# Design review: an antibody Fv against a bacterial branching enzyme

A lysine on one of the target's strands met both antibody chains in the starting model, pairing its charge with heavy-chain glutamates while a light-chain loop lay against it. The target was a bacterial 1,4-alpha-glucan branching enzyme, possibly a single domain of it. All structures and outcomes here were computed, and none was measured.

Target sequence: MSPRTHTTSNHEEIKKWAEERKAKPSKVKGTEQDGTSLLRLDFPGYTGENLETITWNEWFEIFDKNKLALLFQEETSEGKKSNFNKIIRKEH

Starting Fv: VH: QVQLVQSGAEVKKPGASVKVSCKASGYTFTKYIMNWVRQAPGQGLEWMGEINPRNGETYYDEKFQGRVTMTRDTSISTAYMELSRLRSDDTAVYYCARAGLYLEGLLDYWGQGTTVTVSS VL: DIQMTQSPSFLSASVGDRVTITCRASQSVRILLAWYQQKPEKAPKRLIYKASTLDSGVPSRFSGSGSGTEFTLTISSLQPEDFATYYCQQYFVSPATFGQGTKLEIK

Numbering runs sequentially along each chain, and binder residues are marked heavy or light. The lysine was target K86, and its acidic partners were heavy E50 and E104. Each step was made on the working design, the best so far, and compared with it.

## The heavy loops and their light-chain neighbors

Step 1, heavy E57F, produced predicted binding about equivalent to the start. The glutamate had hydrogen-bonded to target S82 and the backbone of F84, whereas phenylalanine only rested against F84. Light S94 gained a hydrogen bond to target K86, but heavy Y59 and light V93 and S94 lost contacts. Gains and losses may have canceled, and the edit was set aside.

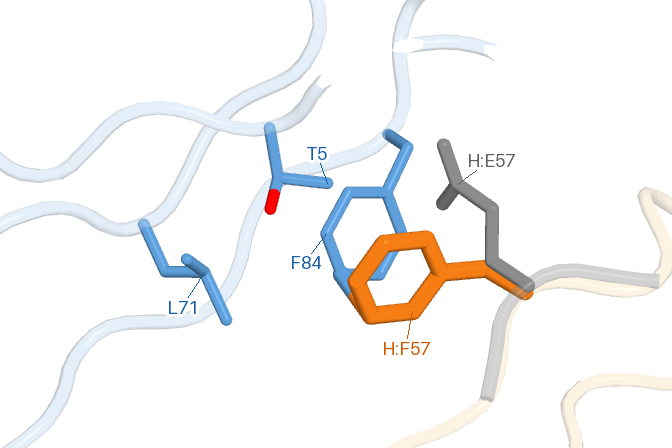
Heavy E57F near target L71 and F84, with the old side chain overlaid in gray, the new one in orange and target residues in blue. Dashes in these pictures mark polar contacts in a single prediction; a bond that most other predictions lack is treated as absent in the text.

Under step 2, which combined heavy R54K, heavy E57F and light L32F, predicted affinity moved sharply upward. Heavy K54 kept the hydrogen bond to the target G45 backbone and the contact with Y46. Heavy F57 now lay against target T76, N83 and F84, while light F32 reached beyond target L38 to T31 and S37. Heavy Y102 and light K50 gained hydrogen bonds to the target backbone, although light R30 lost its bond to target T36 and approached the like-charged K65.

Broader aromatic packing was a plausible cause, but no single edit could be credited. All three entered the working design.

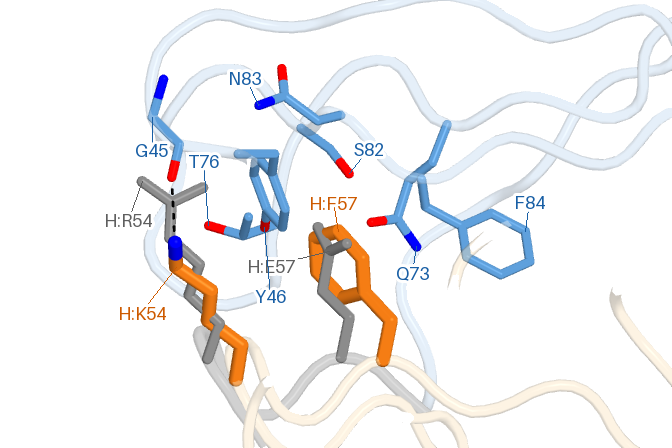
Heavy E57F and R54K with target G45, Y46, T76, N83 and F84.

In step 3, the heavy L101W variant's predicted engagement with the target faded greatly. Leucine had only grazed target T47, and tryptophan settled against Y46. That added contact did not explain the loss, and leucine was kept.

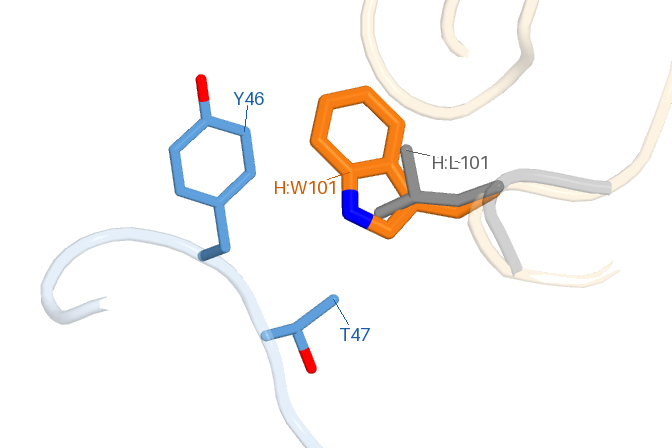
Heavy L101W beside target Y46 and T47.

When heavy Y59T was modeled in step 4, the complex was strongly destabilized. Tyrosine had covered target L71, F84 and K86, a surface that the short threonine hardly reached. Heavy K54 also lost its hold on target G45 and Y46, and light F32 left target S37. The ring seemed to help seat the binder, and it stayed.

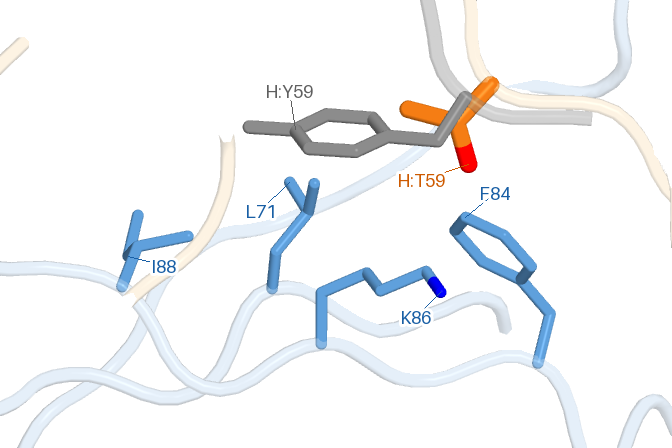
Heavy Y59T facing target L71, F84, K86 and I88.

In step 5, heavy K54D lowered predicted binding. Aspartate gave up the hydrogen bond to the target G45 backbone and most of the contact with Y46, and light F32 again left target S37. Lysine and arginine are long hydrogen-bond donors, which probably suited this position better than a short acid. Lysine was retained.

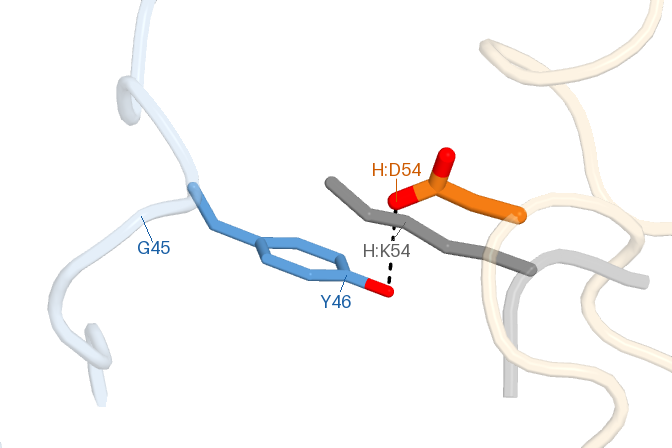
Heavy K54D next to target G45 and Y46.

## The target strand from F84 to R89 and its surroundings

Step 6, light V93A, produced much looser predicted binding than the working design. Valine had sat against target I88, and trimming it may have removed useful hydrophobic contact. The variant could not be placed reliably, so its contacts were unknown, and it was dropped.

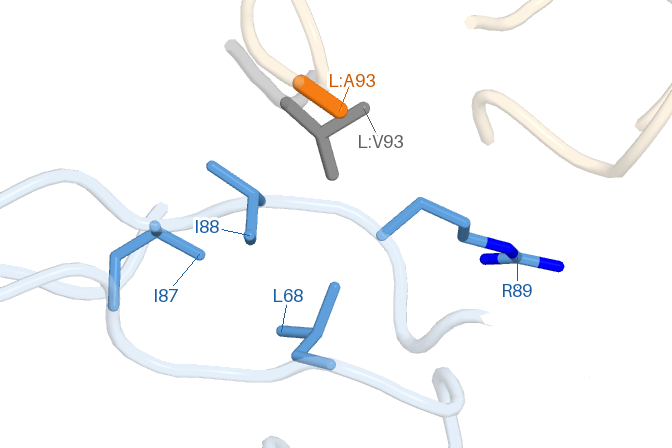
Light V93A, overlaid on the earlier pose, near target L68, I87, I88 and R89.

Under heavy N55S, F57M and E104D in step 7, predicted affinity hardly moved. Serine lost the hydrogen bond to target Y46, and heavy K54 no longer leaned on that ring. Methionine retained only target F84, while aspartate preserved the salt bridge to K86. The lost contacts appeared dispensable in this combination, but the edits were not adopted.

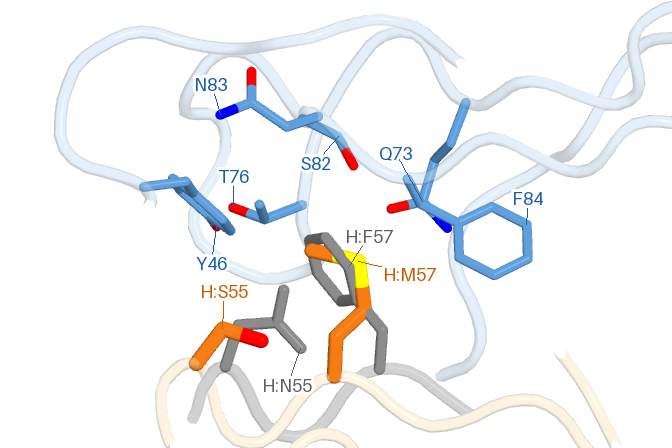
Heavy F57M and N55S with target Y46, T76, N83 and F84.

Step 8 combined light F32N, Y91R and S94G, and the variant's modeled engagement faded steeply. Both aromatic residues had touched target L38, and the serine had paired backbone to backbone with target I87. No dependable pose emerged. Polar replacements beside a leucine or a more flexible loop could have been responsible, and all three edits were discarded.

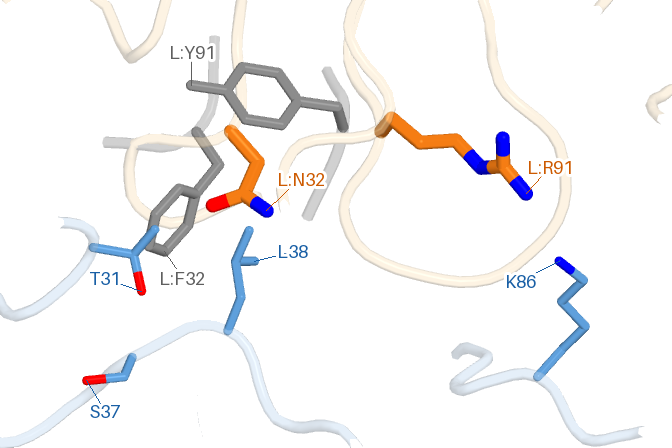
Light F32N and Y91R, overlaid on the earlier pose, with target T31, S37, L38 and K86.

When heavy Y59L was modeled in step 9, the complex was destabilized. Leucine only brushed target L71 and K86 and missed F84. It cost less than threonine had, suggesting that hydrophobic bulk helped but could not match the ring's reach. Tyrosine again stayed.

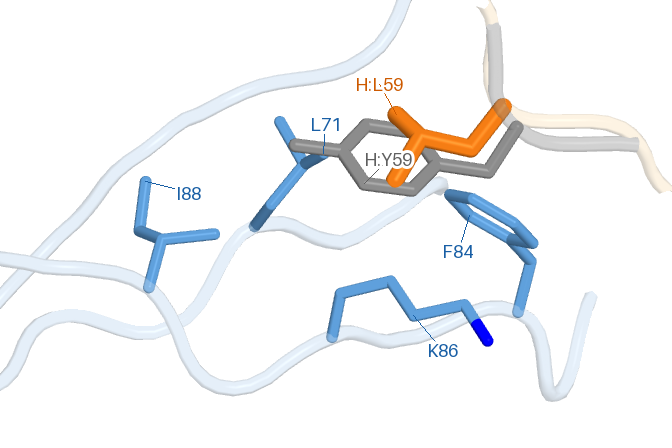
Heavy Y59L facing target L71, F84, K86 and I88.

In step 10, light I31L, F32Y and V93L greatly lowered predicted binding. Light I31 had contacted target Q33, light F32 the patch around target L38, and light V93 target I88. These conservative changes left no trustworthy pose, which hinted at a need for particular shapes without identifying the responsible edit. None was carried forward.

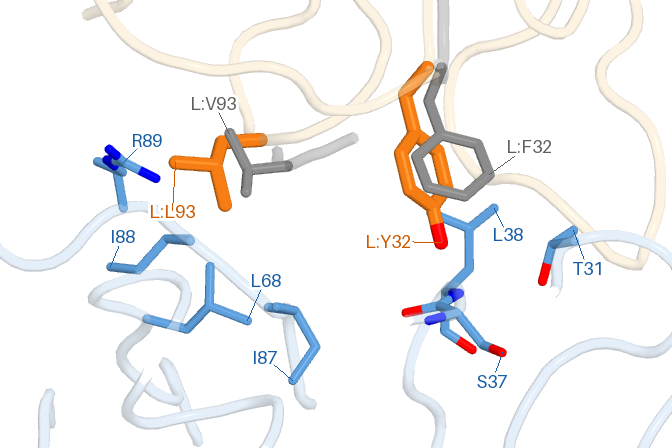
Light F32Y and V93L, overlaid on the earlier pose, with target T31, S37, L38 and I88.

## CDR-H2 against target Y46 and F84

Step 11, heavy N55D, produced tighter predicted binding. Aspartate kept the hydrogen bond to target Y46 and added packing against it, perhaps because a carboxylate accepts a hydrogen bond more strongly than an amide. Elsewhere, heavy F57 picked up target S82 and light R30 moved clear of target K65, while light F32 lost target S37. The benefit may therefore have been partly indirect. The edit joined the working design.

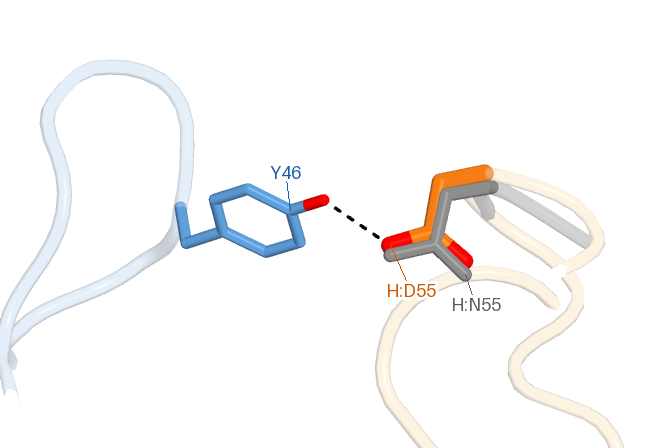
Heavy N55D beside target Y46.

Under heavy F57M in step 12, expected affinity stayed about level. Methionine held target F84 but gave up T76, S82 and N83, and light R30 returned toward target K65. As in step 7, the ring's wider footprint seemed to add little. Phenylalanine remained in place.

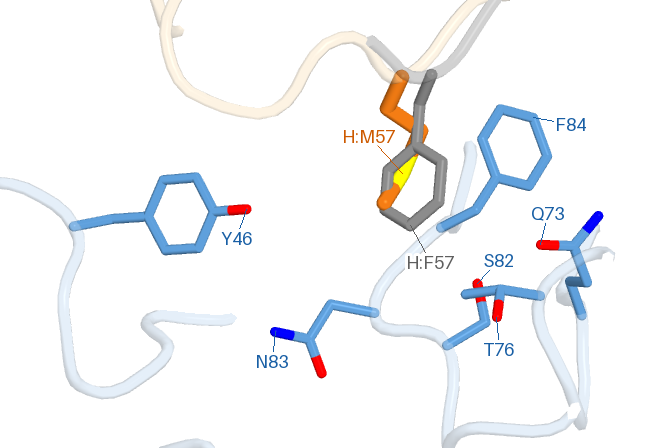
Heavy F57M among target T76, S82, N83 and F84.

## Around target K65, K86 and R89

In step 13, the light R30S variant's predicted engagement intensified. Arginine had rested on target T36 and hydrogen-bonded to N66. Serine only skimmed target Q33 and T36, while light F92 gained contact with T36. Removing a positive charge near target K65 may have helped, although that close approach was already absent from the working design. The serine was carried forward.

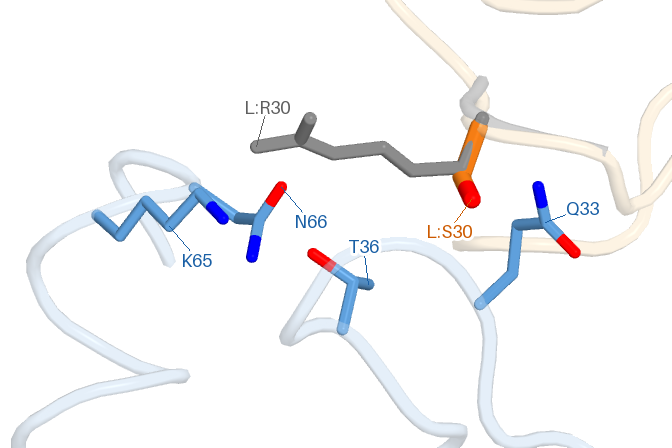
Light R30S with target Q33, T36, K65 and N66.

When heavy E104Q was modeled in step 14, the complex was essentially unaffected. A hydrogen bond to target K86 replaced the salt bridge and packing. A neutral partner apparently sufficed, possibly because heavy E50 still balanced the lysine's charge. The working design kept glutamate.

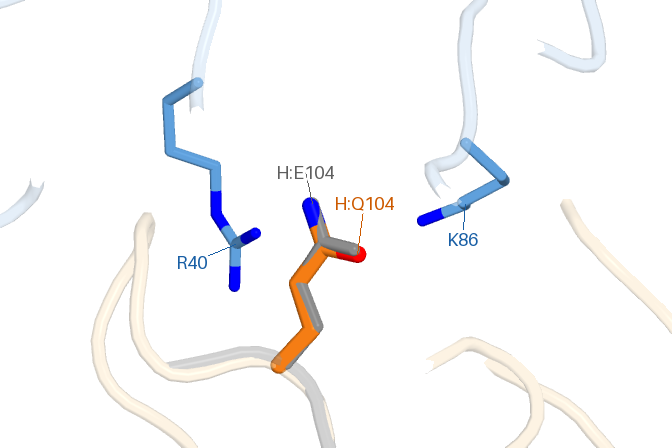
Heavy E104Q near target R40 and K86.

In step 15, light S28E kept predicted binding steady. Both residues bonded to target R89 through their backbone, which probably made the side chain unimportant. The glutamate formed no salt bridge, though light F92 gained contact with that arginine. The edit was left out.

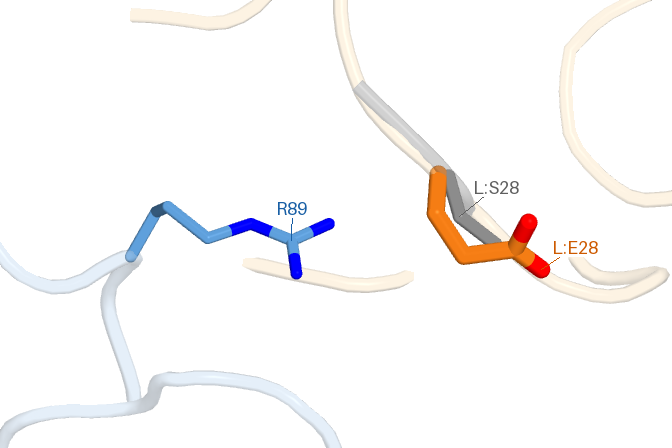
Light S28E beside target R89.

Step 16, light F92E, produced far looser predicted binding. Glutamate formed a salt bridge with target R89 but surrendered the ring's contacts with target T36, L38 and N66, and heavy F57 slipped off target S82. The new charge pair apparently could not repay the lost packing, so phenylalanine was kept.

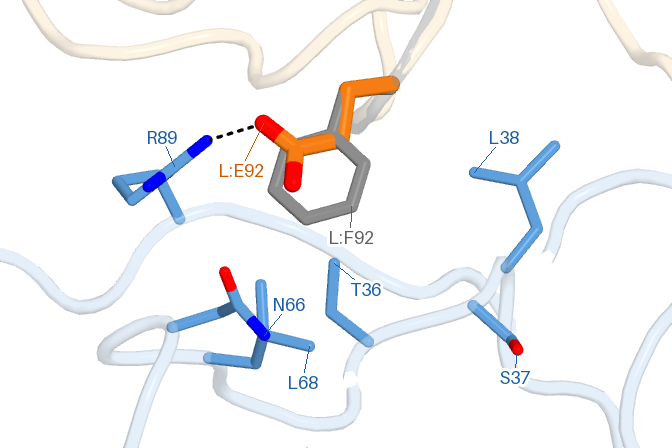
Light F92E among target T36, L38, N66 and R89.

## The whole interface

The best design overall came from step 13 and was predicted to bind far better than the start. It carried heavy R54K, N55D and E57F with light R30S and L32F.

Final Fv: VH: QVQLVQSGAEVKKPGASVKVSCKASGYTFTKYIMNWVRQAPGQGLEWMGEINPKDGFTYYDEKFQGRVTMTRDTSISTAYMELSRLRSDDTAVYYCARAGLYLEGLLDYWGQGTTVTVSS VL: DIQMTQSPSFLSASVGDRVTITCRASQSVSIFLAWYQQKPEKAPKRLIYKASTLDSGVPSRFSGSGSGTEFTLTISSLQPEDFATYYCQQYFVSPATFGQGTKLEIK

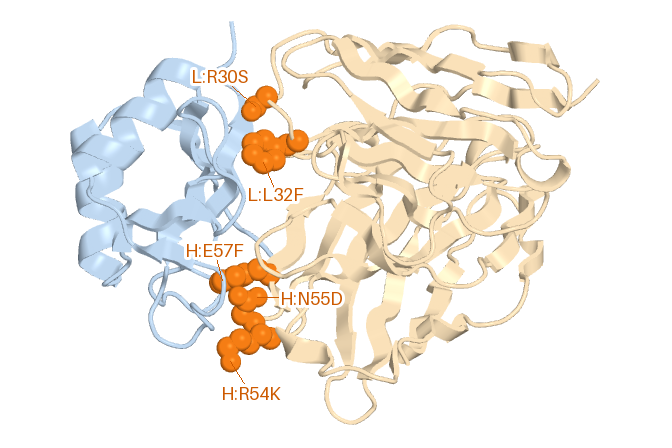
The final complex, with the target in pale blue, the binder in pale orange and side chains changed from the start as orange spheres.

The predictions favored aromatic rings on two patches: tyrosine at heavy 59 over target L71, F84 and K86, and phenylalanine at light 92 over target T36, L38 and N66. They also favored valine at light 93 against target I88, a long donor at heavy 54 for the target G45 backbone, aspartate at heavy 55 for target Y46, and serine over arginine at light 30. Phenylalanine at light 32 was supported only as part of a combination.

There was more freedom at heavy 57, at light 28 and at heavy 104, where each residue tried kept a polar link to target K86. The models argued against shrinking heavy 59 or light 93, putting tryptophan at heavy 101, placing an acid at heavy 54 or light 92, and changing several light-chain packing residues at once.